# Editing a minibinder against a YkgJ family cysteine cluster protein

The target is a YkgJ family cysteine cluster protein from Calditrichota. The site is a stretch of helices and neighbouring loops that mixes aromatic, aliphatic and charged side chains.

Target sequence: MGEWKSDHSGVPIQENHGICLNFMKEKFYQHGLQFECTGCGNCCSNNEGYVEISEEEAVAIANFLKISEAEFLKEYVTGSKDHRWELSSQPNGDCIFLQDNRCQVYPVRPLQCRTFPFWKENLKSAYRWKLLAGECPGINQGKWHSREEIEAMLKLSD

Starting minibinder, 80 residues: MRSRIQEKVRKRMKEEAKEVIELVKNGNYKELKYFDLDDAIDLVEYFFNDEYDDEEIKLSEEEAEEIKEKIEEVKKLRNQ

Folding the sequences together gives this model.
């Protein structure tokens, strides 16, 4: 069965007509994409979303802040699910580390933040990428990222 | 991955899916020019299968397929 990742968004009709080859070969990003962070803060601000971190990442951030892991979990983590922890939010919904549109732990920012925007969900279709451009001014601007670089980021975030 | 920016994107997807569905149901096919039609088809499927559908618009399976077929027809005409 050609039904590996055959959810509703990606199922080709390859078994019926054999015309699905173009779908499997052609990624909208096959020639690369442009992205460069502009420091707008939108990925860190005023949203109900959250940043998930691993225990290893929590240790790295705690060390950067020069506090114990226990103190970090108490002060900066709201909850956990399946061995991943959720960073706390400020009362206005901003990430706990956002100050003056800058991430206060930038050198040790979580993998989620390091690999943005090259996540599976954002790269599922050109449409998803277009919607992201409406929220992030760095999309389609600045540095060019090759297909190979994009695929490496996908592998890291997956 | 549930991040702040992804929630903004998901909200926009829901809003655009509702708009596409309404346009097709009302026969306003010219107004679909504001959408990539391949993405419009995926939006209808996303909305039909969305686990957090708040019931403002309810689609049966038959309705969802009918809407996607109409969008495919519009797509074929525009690729001429």

At the start, the binder's N-terminal loop lies against target Y50, Q112 and W119. Its first helix runs past target C43, R128, L131, L132 and E135, and its third helix meets target Y127. All structures and outcomes here come from computational prediction, and none has been measured. Each variant is compared with the parent sequence, the best design up to that point, and every edit is in the binder.

## M1->L

With M1->L, predicted binding is essentially unchanged. The methionine, in the N-terminal loop, touches target Q112 and W119. Leucine keeps Q112 and trades W119 for target S157, apparently an even exchange, and the parent sequence stays as it is.

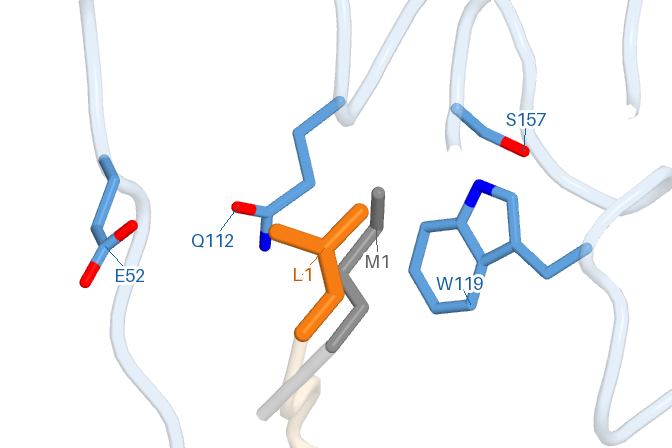
M1->L, with the old side chain in gray, the new one in orange, and target E52, Q112, W119 and S157 in blue. The close-ups each come from a single predicted structure, whose polar contacts are dashed; only those that persist from model to model count as bonds in the text.

## I5->W

I5->W lowers predicted affinity. This first-helix isoleucine nestles against target C43, L132 and E135, whereas the tryptophan variant cannot be placed reliably. The indole is probably too bulky for that space, and isoleucine stays.

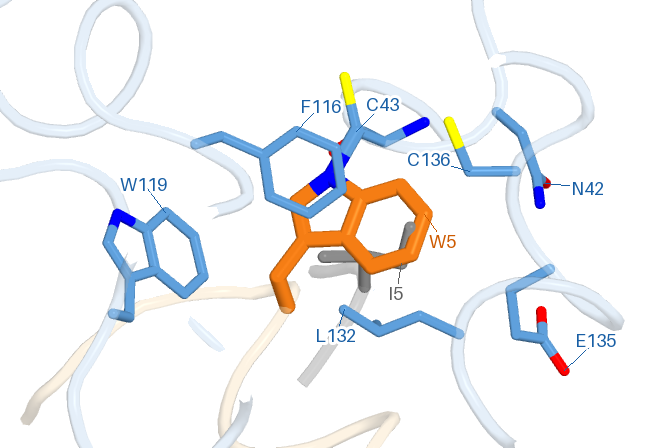
I5->W with target N42, C43, F116, W119, L132, E135 and C136.

## E45->L

The modelled interface improves with E45->L, which enters the parent sequence. Neither side chain at this third-helix position holds a contact with the target, so the effect looks indirect, perhaps through leucine's support of the binder's helical fold. Elsewhere, binder I5 reaches target W119 and binder K8 hydrogen-bonds to target N42, while binder R10 gives up its salt bridge to target E121.

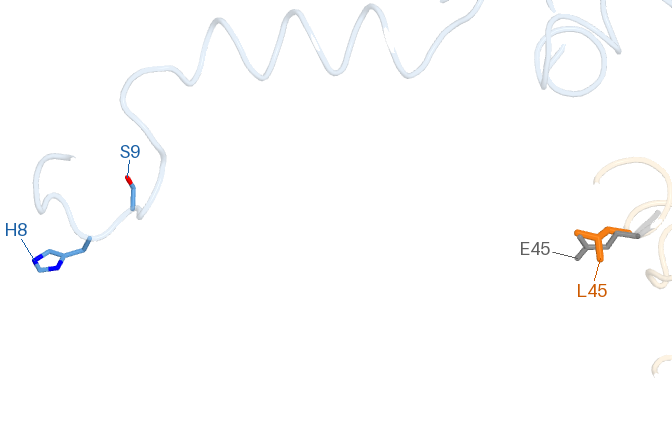
E45->L with target H8 and S9.

## N26->S

N26->S leaves predicted binding about the same and is not kept. Both residues are small and polar, and neither engages the target from this part of the first helix.

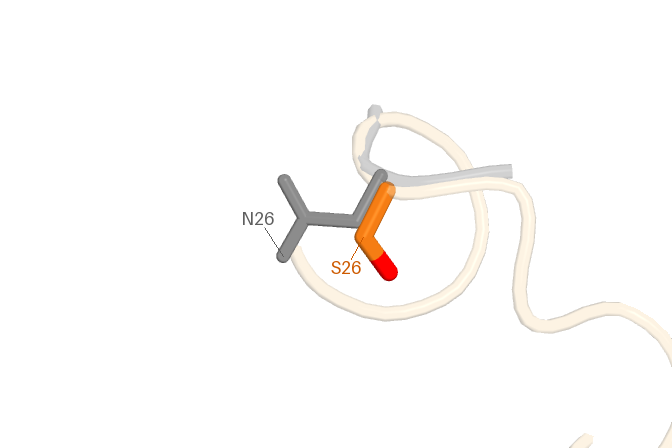
N26->S, with the old binder laid onto the new pose and no target residue near enough to draw.

## D54->E

Predicted binding is reduced by D54->E, so aspartate stays. This loop residue has no lasting target contact in either form, yet the binder shifts. Binder Q6 and R10 regain target E121, while binder I5 leaves target W119 and binder K8 leaves target N42. The contacts do not explain why an extra methylene moves the pose.

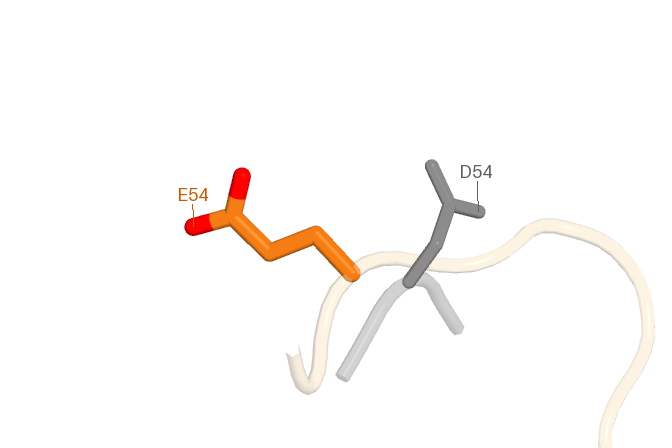
D54->E, with the old binder superposed on the new pose and no target residue in range.

## R2->S

R2->S gives lower predicted affinity and is set aside. Serine preserves the loop's backbone hydrogen bond to target Y50, as expected for a main-chain interaction. The cost may lie further along, where binder K8 loses its bond to the backbone of target S45 and binder R4 picks up target D94.

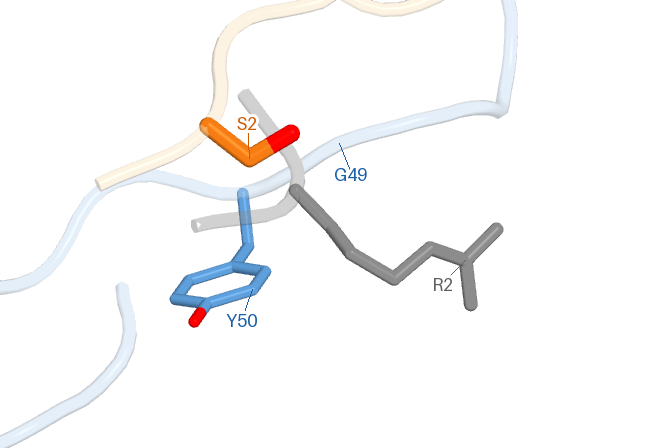
R2->S with target G49 and Y50.

## I5->S

The modelled interface deteriorates sharply with I5->S. In the parent sequence, the isoleucine sits among target C43, F116, W119, L132 and E135; with serine, no dependable pose emerges. A small hydroxyl group is a poor filler for this largely hydrophobic hollow. Together with the tryptophan result, that suggests a need for a medium-sized nonpolar side chain.

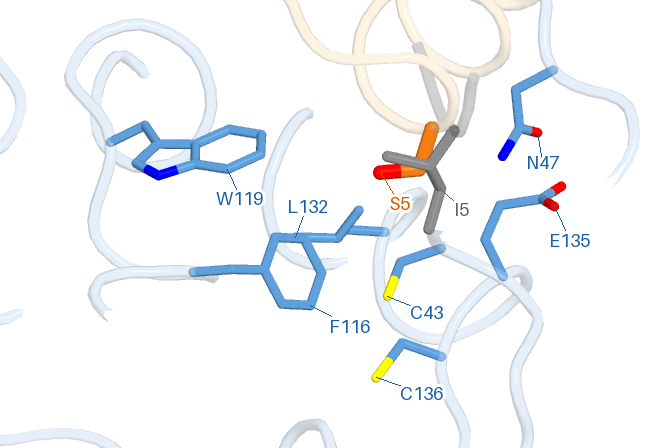
I5->S with target C43, N47, F116, W119, L132, E135 and C136.

## M1->F

M1->F reduces predicted binding. Phenylalanine retains methionine's contacts with target Q112 and W119 and adds target S157. However, binder I5 exchanges target W119 for N42, and binder K8 loses its bond to the backbone of target N42. The rigid ring may unsettle the adjoining helix, and the edit is dropped.

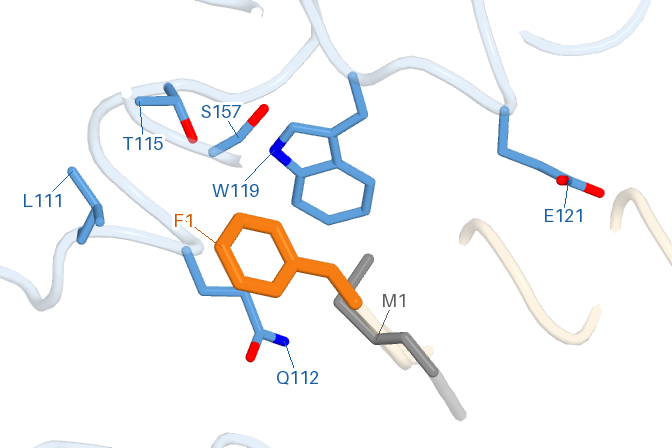
M1->F with target L111, Q112, T115, W119, E121 and S157.

## K8->Q + M13->Q + E16->I

Predicted affinity is far lower with K8->Q + M13->Q + E16->I, all in the first helix. In the parent sequence, K8 hydrogen-bonds to target N42 and S45, M13 rests against target R128 and L131, and E16 hydrogen-bonds to target Y127. The variant removes a positive charge, makes a hydrophobic contact polar and deletes a hydrogen-bond acceptor. It has no reliable pose, and the blame cannot be assigned to one edit.

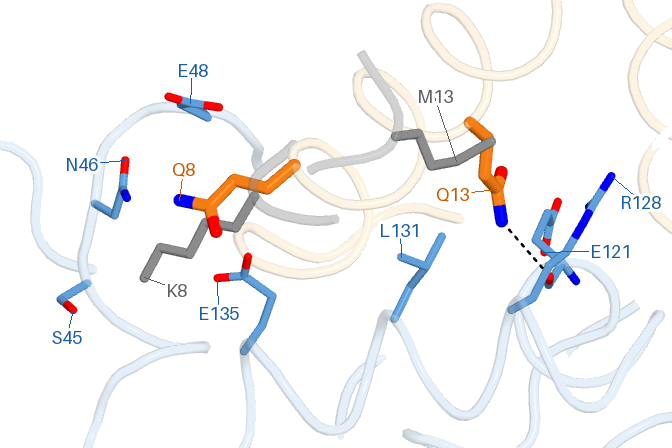
K8->Q and M13->Q with target S45, N46, E48, E121, R128, L131 and E135.

## M1->Q + S3->N + Q6->V

Predicted affinity is higher with M1->Q + S3->N + Q6->V, and all three are carried forward. In the binder's loop, Q1 stays on target W119 and hydrogen-bonds to target S157, as suits an amide, while position 3 moves from target W119 to C43. In the first helix, V6 loses glutamine's hydrogen bond to target N122 but touches target W119 and E121.

The binder also shifts: its I5 gains target N42 and C136, its K8 forms a salt bridge with target E135, and its R2 loses the backbone bond to target Y50. The gain belongs to the combination, since no edit is isolated.

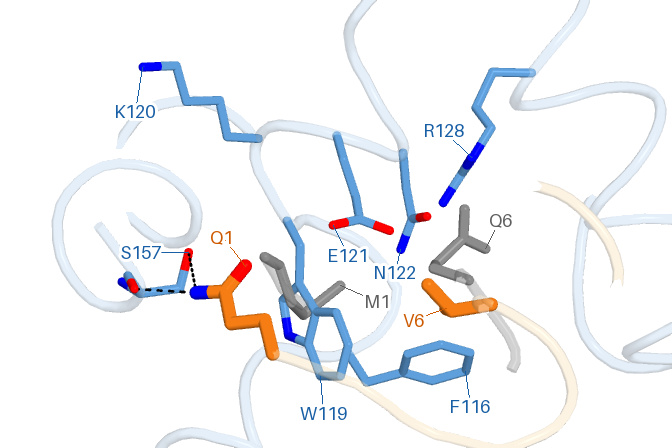
M1->Q and Q6->V, with the old binder laid onto the new pose, beside target F116, W119, K120, E121, N122, R128 and S157.

## R12->K

With R12->K, the modelled interface deteriorates, so arginine remains. Both side chains lean on target L131 from the first helix, but binder D42 loses its hydrogen bond to the backbone of target A126. Charge alone seems insufficient here, and arginine's longer reach may help hold the pose.

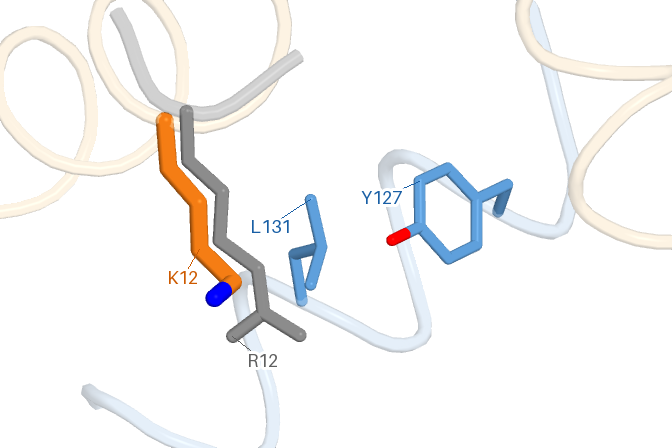
R12->K with target Y127 and L131.

## D42->A

D42->A greatly reduces predicted binding. From the third helix, the aspartate touches target S125 and Y127 and hydrogen-bonds to the backbone of target A126 and Y127. This resembles a carboxylate capping the exposed amides at the start of a helix. Alanine cannot do that, which may be why this variant finds no settled pose.

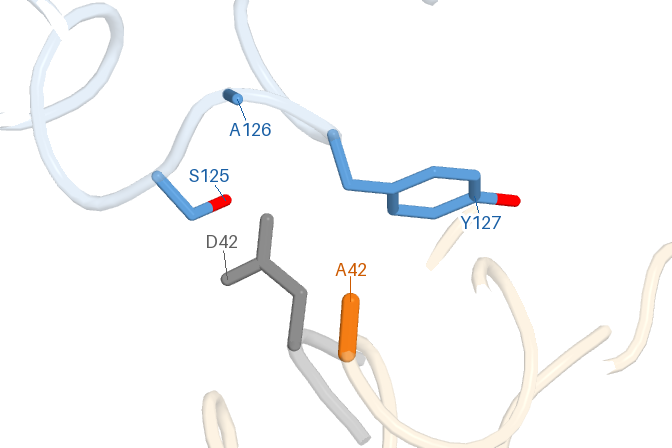
D42->A with target S125, A126 and Y127.

## R12->A + E16->Q + D42->M

The combination R12->A + E16->Q + D42->M has much lower predicted affinity and no trustworthy pose. Alanine shortens the side chain that meets target L131, glutamine neutralizes a partner of target Y127, and methionine lacks the carboxylate that bonds to the target backbone. Losing binder D42 is a plausible cause given the previous variant, though the other edits may contribute.

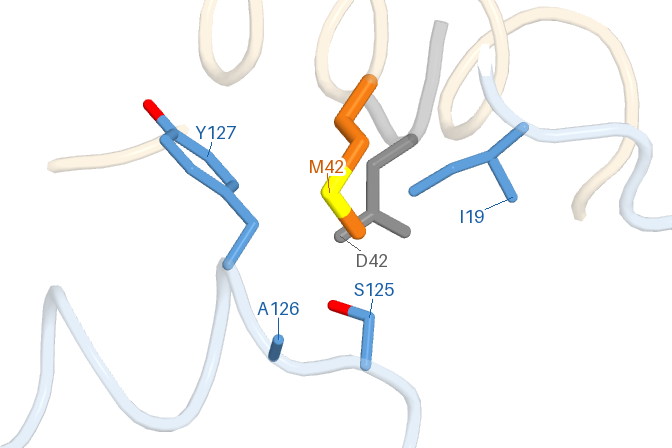
D42->M with target I19, S125, A126 and Y127.

## M13->W

Predicted binding falls steeply with M13->W. The flexible methionine fits against target R128 and L131, but with tryptophan the binder's placement becomes uncertain. There is probably too little room for a large rigid ring, and methionine stays.

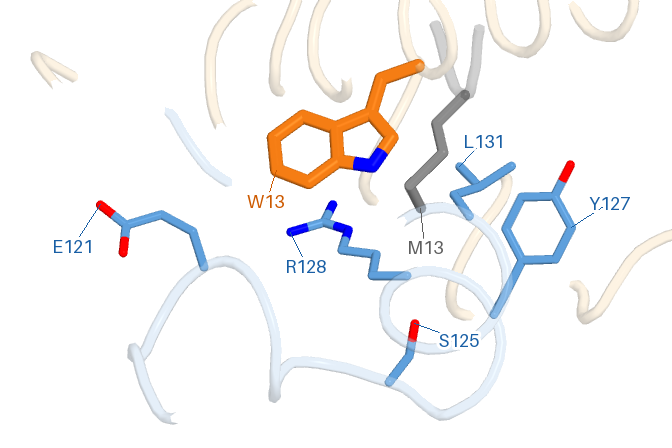
M13->W with target E121, S125, Y127, R128 and L131.

## R2->S

On the present parent sequence, R2->S improves predicted binding and is kept. The arginine now only grazes target G49, Y50, Q112 and W119, whereas serine makes a backbone hydrogen bond to target Q112. As the pose shifts, binder Q1 gains target Q112 and binder Y46 meets target S125, although binder I5 leaves target L132 and binder D42 loses its bond to the backbone of target Y127. The same edit lowers predicted affinity in the earlier background, so its value appears to depend on how the surrounding loop sits.

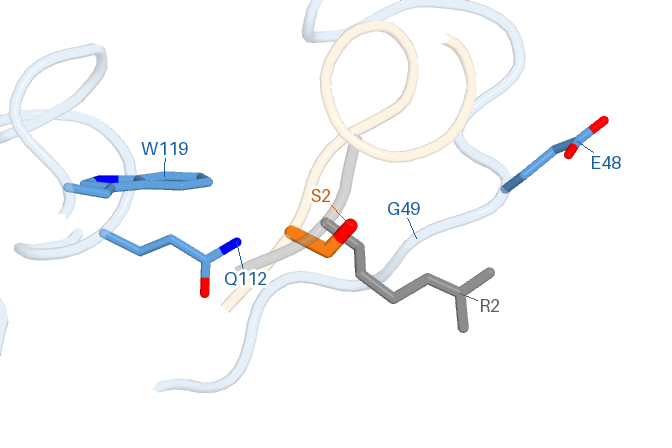
R2->S with target E48, G49, Q112 and W119.

## M13->V + L43->V + E69->R

The modelled interface deteriorates with M13->V + L43->V + E69->R, and none is retained. Binder V13 keeps target R128 but no longer reaches target L131, while V43 in the third helix still touches target Y127. Position 69, in the fourth helix, has no regular target partner either way. The pose shifts, and binder I5 swaps target C136 for L132. Valine's short reach and weaker helix preference could matter, but the effects are not separable.

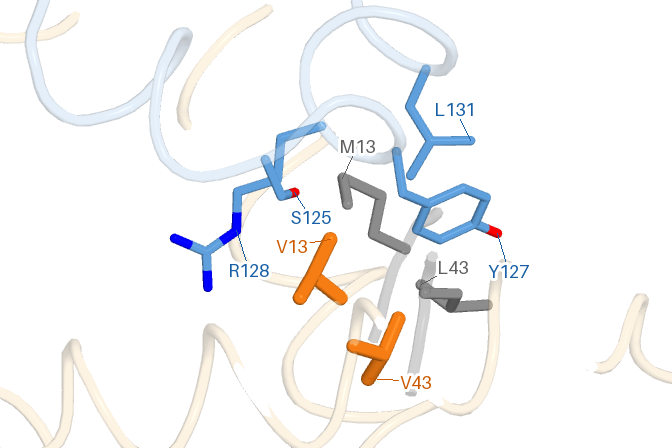
M13->V and L43->V with target S125, Y127, R128 and L131.

## V6->T

V6->T raises predicted affinity and joins the parent sequence. Threonine has nearly valine's shape and stays against target W119, while its hydroxyl may better suit the polar surroundings. Binder N3 gains target W119, and binder Y46 hydrogen-bonds to target E121. These gains seem to outweigh the change at binder D50, which loses a salt bridge to target K124 and approaches the like charge of target E121.

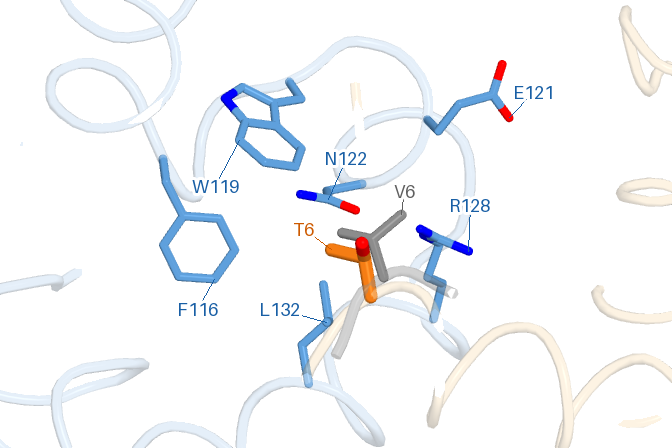
V6->T with target F116, W119, E121, N122, R128 and L132.

## E51->L + D54->E + K75->L

Predicted binding is strongly reduced by E51->L + D54->E + K75->L. The binder's loop residue E51 forms a salt bridge with target K120 while lying near the like-charged target E121, and leucine removes both interactions. Binder positions 54 and 75 hold no target contact before or after. The pose shifts, breaking the hydrogen bonds from binder D42 to target S125 and A126. This variant alone cannot show which edit is responsible.

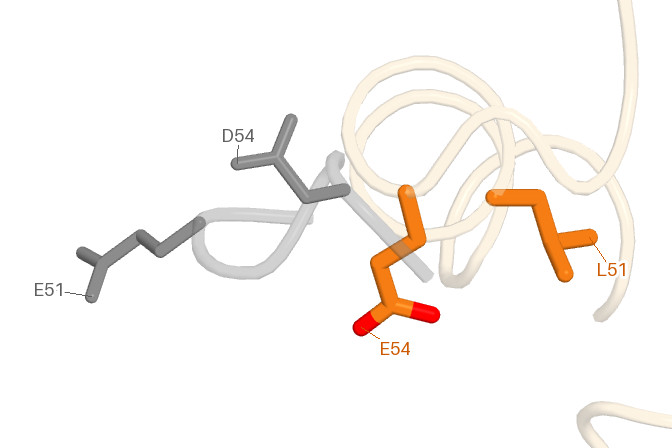
E51->L and D54->E, with the old binder laid onto the new pose and no target residue close enough to show.

## K75->L

K75->L alone also gives far lower predicted affinity, so a large loss does not require the other two edits. Neither residue engages the target from the fourth helix, yet the binder moves. Its D42 loses the bonds to target S125 and A126 and its Y46 loses the bond to target E121, and new first-helix contacts do not compensate. Leucine might alter how the binder's helices pack, but the contacts leave the cause open.

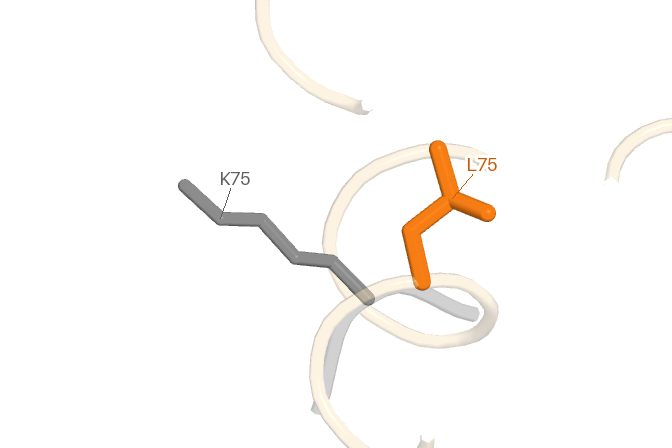
K75->L, with the old binder superposed on the new pose and no target residue near enough to draw.

## The final design

The best design is the V6->T variant. Relative to the start it carries M1->Q + R2->S + S3->N + Q6->T + E45->L, with a confidently modelled interface and much improved predicted binding.

Final sequence: QSNRITEKVRKRMKEEAKEVIELVKNGNYKELKYFDLDDAIDLVLYFFNDEYDDEEIKLSEEEAEEIKEKIEEVKKLRNQ

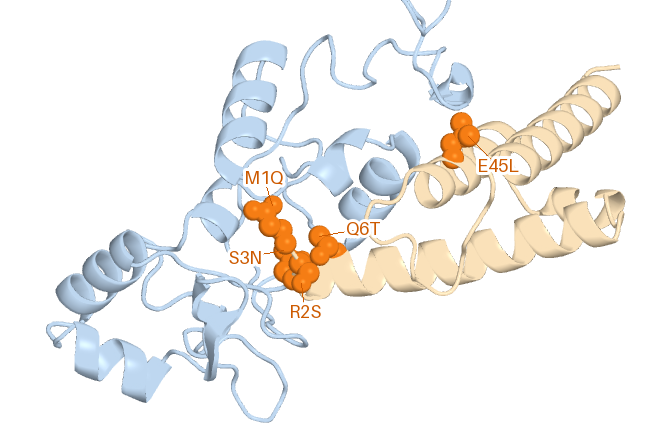
The whole final complex, with the target in pale blue, the binder in pale orange and side chains that differ from the start as orange spheres.

## What this target wants from a binder

The predictions favor a first helix with medium-sized hydrophobic side chains: isoleucine at position 5 against target C43 and C136, and methionine at 13 against target R128. Tryptophan at either position is disfavored, as is serine at 5. Arginine is preferred to lysine at 12, beside target L131. Binder K8 and E16 supply polar contacts to target E135 and Y127 respectively, though neither is tested alone.

On the third helix, the predictions favor aspartate at 42, bonded to target S125 and the backbone of A126. Around it, binder D39 and L43 meet target Y127, and binder Y46 hydrogen-bonds to target E121 and R128. Near target Q112, W119 and S157, the preferred set is neutral and polar, binder Q1, S2, N3 and T6, with the serine helping only in the later background.

Away from the contact surface, the predictions favor leucine at binder position 45 and argue against glutamate at 54 and especially leucine at 75. A position without target contacts is therefore not necessarily free to change.